Mutants of an antibody Fv designed against a MIP18 family-like protein

The target was a MIP18 family-like domain-containing protein from Betaproteobacteria: MTKEAAAASDRSALDEEQVRDVLRQVIDPEVGRDIVSLGLVYRVEVAPGSLVIEMTMTSPACPMGDMIVDDVHAALARVLPDTIGPDIRLVWEPPWNPSMMDEATKQHFGWTPE

The starting binder was an antibody Fv: VH: QVQLVQSGAEVKKPGASVKVSCKASGYTFTSQHINWMRQAPGQGLEWMGWISPVSGYTTYADKFQGRVTFTLDTSISTAYMELSRLRSDDTAVYYCARLPGPDSFVTALAIWGQGTLVTVSS VL: DVVMTQSPLSLPVTLGQPASISCRSSQSLLEILGSIFLHWYLQKPGQSPQLLIYEVSKRLSGVPDRFSGSGSGTDFTLKISRVEAEDVGVYYCMQRQDGLSTFGQGTKLEIK

The two are predicted to dock like this:
């Protein structure tokens, strides 16, 4: 087994849901709920030697975007080897909407679909 | 038994600095932001800012910008607030506080430390 | 910056009578997902503040139902339907938005 194959094997032990669980540490300070529960994490791609995360904010005008991105990097750094730099992409399409929240979060805000 | 336990009272002279500690227990330290407040004798509560225990990202109230620094030591689950160039009107009880636990949606400060009296006098 | 103004600043009340505390913001508070992040705290003598009401009207678990909160826009109210001796202390409203928080000046409730 080469060093690249061994590193890829260790990295491939993290799956998409384990990455999402790490991201649950990241709290949106405006609403006090984690970014996964808010539906802000659109895509997690785990591949040998790479990790891509596409995420958004509740609004493009959100002033806390830099803090949230810093927290995402810090949370992932605790579980990823130093050789893997996750690719964190802020995306605005599709625009976030409340239907993307998990059920507990929707219930907390009293949000119902129309 | 989520707790925030603060360091003891301090007496300082004008121009000095003070560093107050806030040790967290009973929860995962990185799961909640730490806010700092103060209360001068006979006065109201004043919000000073917060720090993310995940990244160390800080936000300071304008009044304290340039004089206050929040830091962390995650190895001992402790947050710190340092206030420099102390004046007599910095005499106050200083509080740390966090949001409710991870299953809470509330941004309100629900768990407070016991407070730390800092007296600034000649 | 959002300034929170409480009235009255001093509130002497007879035991068993109702009390009402007003909190006014310098600008209309933001409504996020149908919620306004305005909260009420009680600081009893010699104690740290404790949360009573969050998001305008939601009582924290363990807070008696004689406490109620209401309001929208710039005007918010905390009511105590029947004041009891353990209600003595200073009441604060606090708002949080755009990563910043501000407290009102406090209302000292005391038994006359």
């Amino acid at each position: 087994m080469t060093k690249e194959a061994a590193a890829a094997s260790d990295r491939s032990a993290l799956d998409e849901e384990q990455v999402r669980d790490v991201l649950r540490q990241v709290i949106d300070p405006e609403v006090g709920r984690d970014i996964v529960s808010l539906g802000l994490v659109y895509r997690v791609e785990v591949a040998p030697g790479s990790l891509v995360i596409e995420m958004t904010m509740t609004s493009p005008a959100c002033p806390m975007g830099d803090m949230i991105v810093d927290d995402v990097h810090a949370a992932l750094a605790r579980v990823l080897p130093d050789t893997i730099g996750p690719d964190i992409r802020l995306v605005w399409e599709p625009p976030w909407n409340p239907s993307m929240m998990d059920e507990a979060t929707k219930q907390h805000f009293g949000w119902t679909p129309e | 038994q989520v707790q925030l336990v603060q360091s003891g009272a301090e007496v300082k002279k004008p121009g000095a600095s003070v560093k107050v500690s806030c040790k967290a227990s009973g929860y995962t330290f990185t799961s909640q932001h730490i806010n700092w407040m103060r209360q001068a004798p006979g006065q109201g509560l004043e919000w000073m800012g917060w720090i993310s225990p995940v990244s160390g990202y800080t936000t300071y109230a304008d009044k304290f910008q340039g004089r206050v620094t929040f830091t962390l030591d995650t190895s001992i689950s402790t947050a710190y607030m340092e206030l420099s160039r102390l004046r007599s009107d910095d005499t106050a009880v200083y509080y740390c506080a966090r949001l409710p636990g991870p299953d809470s949606f509330v941004t309100a400060l629900a768990i407070w430390g016991q407070g730390t009296l800092v007296t600034v006098s000649s | 910056d959002v300034v929170m103004t409480q009235s009255p600043l001093s509130l002497p009340v007879t035991l068993g009578q109702p009390a009402s505390i007003s909190c006014r913001s310098s600008q209309s508070l933001l409504e996020i997902l149908g919620s306004i992040f305005l909260h009420w705290y009680l600081q009893k003598p010699g104690q740290s503040p404790q949360l009573l009401i969050y998001e305008v009207s939601k009582r924290l678990s363990g807070v008696p139902d004689r406490f109620s909160g209401s309001g929208s826009g710039t005007d918010f109210t905390l009511k105590i339907s029947r004041v009891e001796a353990e209600d003595v202390g200073v009441y604060y409203c606090m708002q949080r938005q755009d990563g910043l928080s501000t407290f009102g000046q406090g209302t000292k409730l005391e038994i006359k």

Binder residues carry the prefix H: (heavy chain) or L: (light chain) and are numbered sequentially along each chain. Residues without a prefix are the target's. All structures and binding changes were computed from modelled interfaces, and none was measured.

The site combined helices and loops. In the starting model, CDR-H2 lay along a helix bearing Asp66, Met67, Asp70 and Asp71, while CDR-L3 met the loop at Glu30. CDR-L1 covered a hydrophobic patch of Val31, Trp96, Pro98, Met101 and Phe109, and CDR-H3 reached Arg33 and His108. Each mutant was made from the template, meaning the best design at that point, and compared with it.

Taken as a set, H:p.Ser55Asn/H:p.Pro102Asn/L:p.Phe37Ser appeared to disfavor predicted binding strongly. In the template, H:Ser55 hydrogen-bonded to Asp71 through both backbone and side chain, H:Pro102 grazed Arg33, and L:Phe37 rested against Val31 and Phe109. The mutant could not be placed reliably on the target, so its contacts were unknown. Disturbed bonding to Asp71 and the loss of an aromatic ring from the hydrophobic patch were both plausible causes.

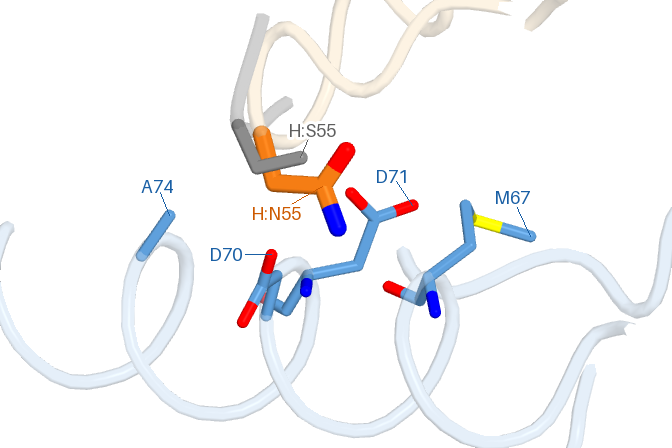
H:p.Ser55Asn is overlaid on the template's pose, with the old side chain gray, the new one orange, and target residues Met67, Asp70, Asp71 and Ala74 blue. Each close-up shows one of several predicted models, with close polar atoms joined by dashes; the text follows the consensus of the predictions, so the two can differ.

Introduced into this binder, H:p.Thr107Asp/L:p.Ile32Leu/L:p.Gly99Phe was a large setback for computed binding. H:Thr107 had sat against Val31, which L:Ile32 only brushed, and the backbone of L:Gly99 had hydrogen-bonded to Glu30. No dependable model of the new complex emerged. A charge beside Val31 or a bulky ring in place of the glycine could have been responsible, but the effects were not separable.

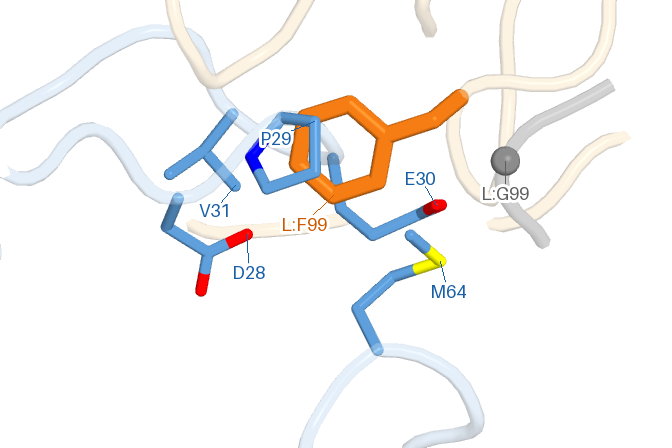
L:p.Gly99Phe is overlaid on the template's pose near target residues Pro29, Glu30, Val31 and Met64.

With L:p.Leu33Ile in place, predicted binding rose. The leucine in CDR-L1 had contacted Trp96, Pro98, Met101 and Phe109, and isoleucine kept these while also reaching Val31. The two side chains are the same size, but isoleucine branches closer to the backbone, a shape that may have fitted the hydrophobic patch better. This mutant became the template.

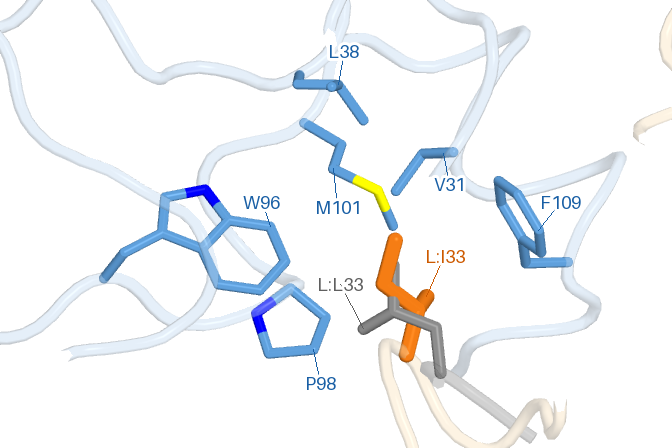
L:p.Leu33Ile is shown with target residues Val31, Trp96, Pro98, Met101 and Phe109.

The complex formed by the target and the binder bearing H:p.Phe105Trp was predicted to be looser than with the template. Either ring at this CDR-H3 position lay against Arg33, Ala104, Thr105 and His108, and the backbone hydrogen bond to His108 persisted. The contacts therefore did not explain the loss, and phenylalanine was kept.

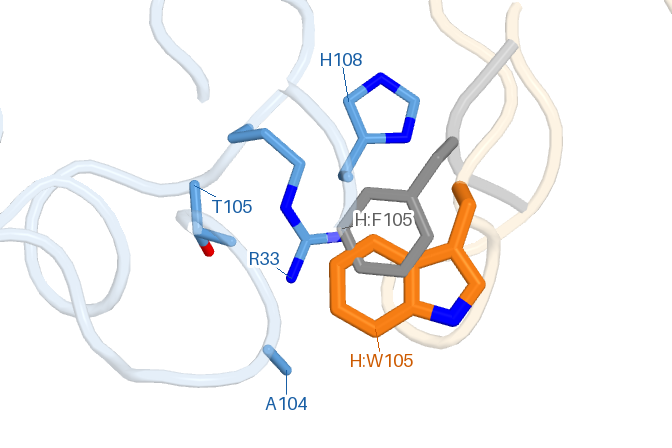
H:p.Phe105Trp is shown with target residues Arg33, Ala104, Thr105 and His108.

Taken as a pair, H:p.Ser55Tyr/L:p.Asp98Asn appeared to disfavor modelled binding strongly. H:Ser55 had nestled against Asp70 and Asp71, while L:Asp98 had touched Pro63 and bonded through its backbone to Glu30. The mutant's position on the target was uncertain. Asparagine should have eased the repulsion between L:Asp98 and Glu30, so the bulky tyrosine was the likelier cause, though this was not isolated.

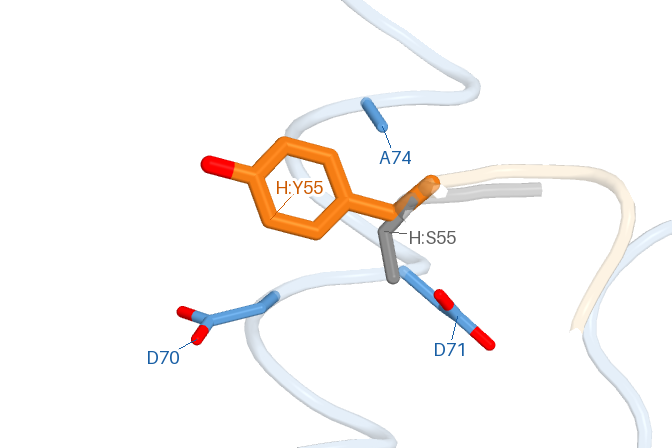
H:p.Ser55Tyr is shown with target residues Asp70, Asp71 and Ala74.

Introduced alone, H:p.Ser52Lys was a large setback for predicted binding. The serine in CDR-H2 had hydrogen-bonded to Asp71, and the lysine mutant gave no trustworthy bound structure. A positive charge might seem a natural partner for an acidic helix, but the long side chain probably could not fit where a short hydroxyl already reached the carboxylate.

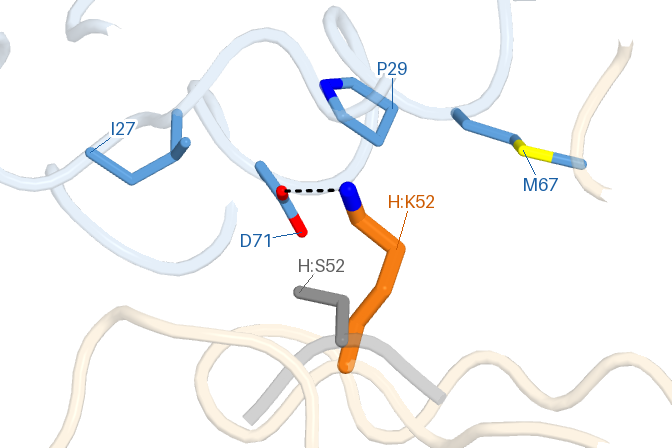
H:p.Ser52Lys is shown with target residues Ile27, Pro29, Met67 and Asp71.

With L:p.Leu60Phe/L:p.Asp98Gln in place, computed binding rose. Glutamine at L:98 preserved the backbone hydrogen bond to Glu30 and the contact with Pro63, while removing a negative charge from beside that glutamate. Neither leucine nor phenylalanine at L:60, in CDR-L2, engaged the target consistently. Relief of repulsion was thus the more natural explanation, although neither mutation was tested alone. Both were carried into the template.

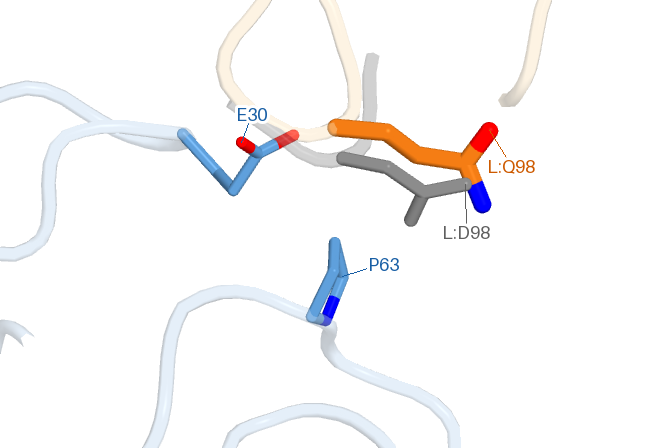
L:p.Asp98Gln is shown with target residues Glu30 and Pro63.

The complex with the binder bearing L:p.Ile33Trp/L:p.Phe37Asn was expected to be looser than with the template. Tryptophan retained the isoleucine's partners and spread to Glu30, Thr58 and Pro98. Asparagine at L:37 exchanged the ring's contact with Phe109 for a hydrogen bond to the Glu30 backbone. Elsewhere, H:Trp50 gained Pro29 and L:Ile32 gained Trp96, but L:Glu31 came close to the like-charged Glu30, and H:Ser104 lost its backbone bond to Arg33. The repulsion and lost interactions may have outweighed the wider footprint.

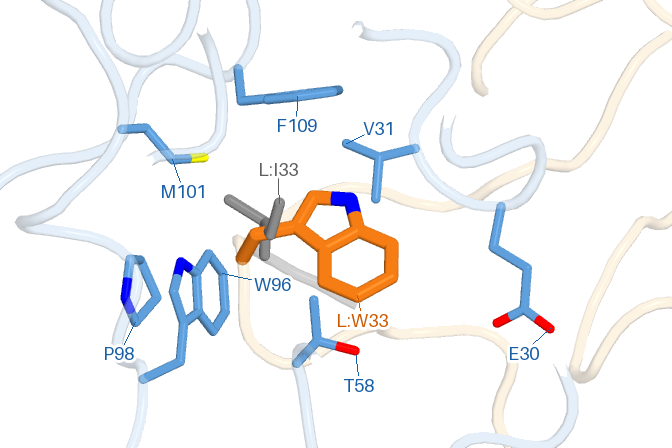
L:p.Ile33Trp is shown with target residues Glu30, Val31, Thr58, Trp96, Pro98, Met101 and Phe109.

Taken together, H:p.His33Asn/H:p.Ser104Asp/L:p.Ser35Val appeared to favor predicted binding. H:His33 in CDR-H1 had pressed against Pro29 and Met67, which asparagine only skimmed. Aspartate at H:104 gave up the serine's backbone bond to Arg33 and stayed in marginal contact with it. Valine at L:35 met Phe109 as serine had, and H:Thr107 now met that ring too. A more hydrophobic partner for Phe109, or a negative charge near Arg33, could have helped, but the contacts did not single out a cause. This mutant became the template.

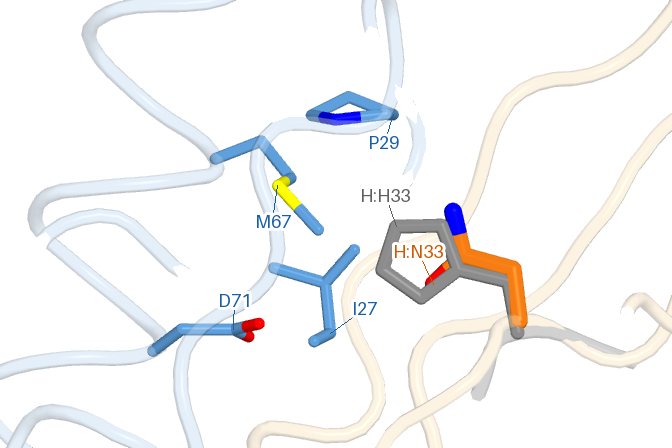
H:p.His33Asn is shown with target residues Ile27, Pro29, Met67 and Asp71.

Introduced into this template, L:p.Phe37Pro was a large setback for modelled binding. Phenylalanine had leaned on Val31, whereas proline made no lasting contact. H:Thr107 picked up Val31, but in CDR-H1, H:Ser31 lost its hold on Gln25 and H:Gln32 its hydrogen bond to the Gly32 backbone. Proline both removes the aromatic ring and constrains the backbone, and these heavy-chain losses suggested that the Fv had shifted on the target.

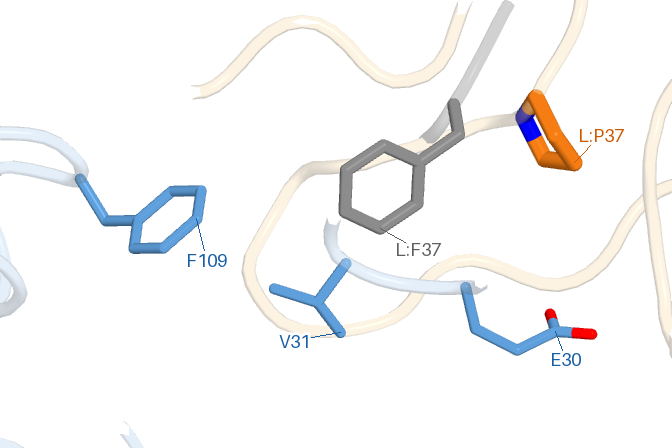
L:p.Phe37Pro is shown with target residues Glu30, Val31 and Phe109.

With H:p.Phe105Leu/L:p.Ile33Leu in place, predicted binding fell. Leucine at H:105 still contacted Arg33 and His108, and both its backbone and L:Glu55 gained hydrogen bonds to His108. Leucine at L:33 added Pro98 to Trp96, Met101 and Phe109. These gains did not account for the fall. The reversion undid an earlier favorable mutation, although isoleucine no longer reached Val31 in this template, and losing the ring at H:105 may also have mattered.

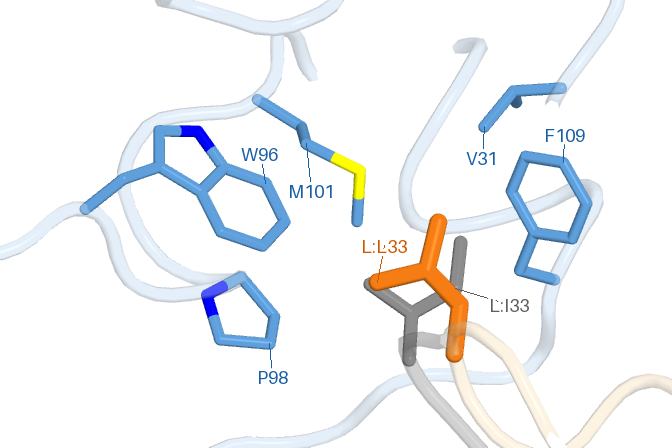
L:p.Ile33Leu is shown with target residues Val31, Trp96, Pro98, Met101 and Phe109.

The complex with the binder bearing H:p.Leu99Ile/L:p.Lys58His was computed to be looser than with the template. H:Leu99 in CDR-H3 had lightly touched Gly32, and L:Lys58 in CDR-L2 had hydrogen-bonded to the His108 backbone. Neither replacement held a contact, and H:Gln32 lost its bond to Gly32 while H:Val54 left Ala75. Histidine was perhaps too short to stand in for lysine, though either mutation could have contributed.

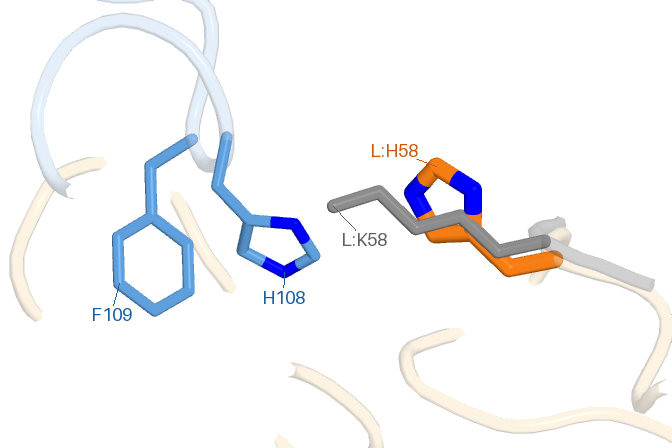
L:p.Lys58His is shown with target residues His108 and Phe109.

Taken on its own, H:p.Ser55Arg appeared to disfavor predicted binding strongly. Arginine formed a salt bridge with Asp70 and touched Ala74, but gave up the serine's backbone and side-chain hydrogen bonds to Asp71. Its neighbors also loosened, with H:Val54 losing Ala75 and H:Tyr57 losing Asp66. The salt bridge seemed a poor exchange for close seating of CDR-H2 on the helix.

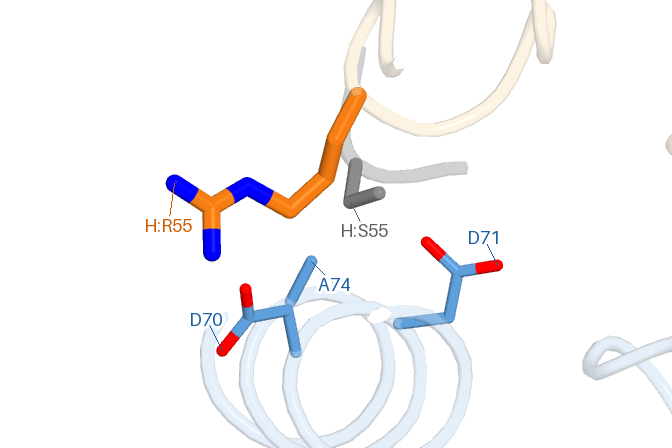
H:p.Ser55Arg is shown with target residues Asp70, Asp71 and Ala74.

Introduced into this binder, H:p.Ser55Gly/L:p.Leu30Asp was a setback for computed binding. Glycine kept the backbone bond to Asp71 but lacked the serine's hydroxyl bond and its snug fit against Asp70 and Asp71. Position L:30 had no consistent target contact before or after. H:Val54 also lost Ala75, and L:Gly99 lost its bond to Glu30. The surviving bond to Asp71 may explain why the drop was milder than in mutants with larger residues at H:55, though accompanying mutations clouded the comparison.

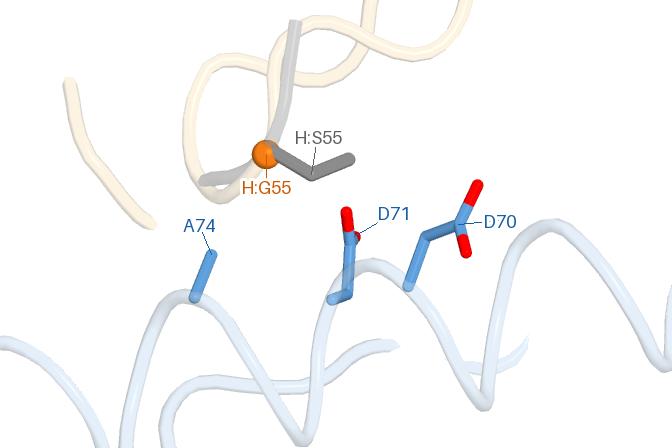
H:p.Ser55Gly is shown with target residues Asp70, Asp71 and Ala74.

With H:p.Val54Phe/H:p.Thr107Phe/L:p.Gln97Asn in place, predicted binding fell. Phenylalanine at H:54 kept Asp71 and Ala75 and lay against Gln25 and Arg78, but the valine's backbone bond to Arg78 disappeared, as did the hold of H:Ser31 on Gln25. Phenylalanine at H:107 extended beyond Phe109 to Val31, Gly32, Arg33 and His108, and H:Asp103 gained a salt bridge with Arg33. Either amide at L:97 only grazed Glu30. The added bulk may have displaced hydrogen bonds worth more than the new contacts.

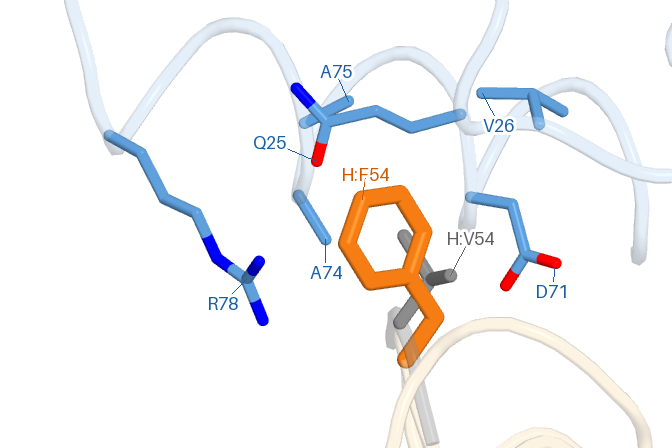
H:p.Val54Phe is shown with target residues Gln25, Asp71, Ala75 and Arg78.

The best design overall carried H:p.His33Asn/H:p.Ser104Asp and L:p.Leu33Ile/L:p.Ser35Val/L:p.Leu60Phe/L:p.Asp98Gln, and was predicted to bind far better than the starting Fv. Its sequence was: VH: QVQLVQSGAEVKKPGASVKVSCKASGYTFTSQNINWMRQAPGQGLEWMGWISPVSGYTTYADKFQGRVTFTLDTSISTAYMELSRLRSDDTAVYYCARLPGPDDFVTALAIWGQGTLVTVSS VL: DVVMTQSPLSLPVTLGQPASISCRSSQSLLEIIGVIFLHWYLQKPGQSPQLLIYEVSKRFSGVPDRFSGSGSGTDFTLKISRVEAEDVGVYYCMQRQQGLSTFGQGTKLEIK

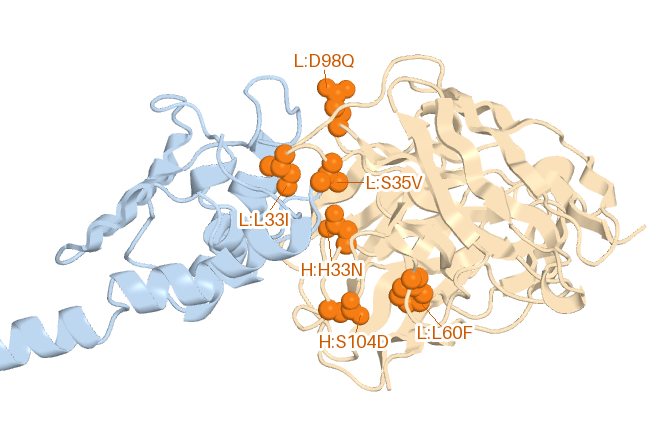
The whole final complex is shown with the target pale blue, the binder pale orange, and side chains that differ from the start as orange spheres.

At the acidic helix, the predictions favored small hydrogen-bonding residues, H:Ser52 and H:Ser55, directed at Asp71 and flanked by H:Trp50, H:Val54 and H:Tyr57. Over the hydrophobic patch they favored branched L:Ile33 and aromatic L:Phe37, with L:Val35 supported only as part of a set. Beside Glu30 they favored a design with neutral L:Gln98, whose backbone bonded to that residue along with L:Gly99. Around His108 they favored keeping H:Phe105 and L:Lys58, and the best design also held the Gln25 and Gly32 backbones through H:Ser31 and H:Gln32.

The predictions argued most clearly against long basic residues at H:52 or H:55, proline at L:37 and, less severely, tryptophan at H:105. The combined mutants further suggested avoiding negative charge near Glu30, and bulky rings that widen the interface at the expense of existing hydrogen bonds.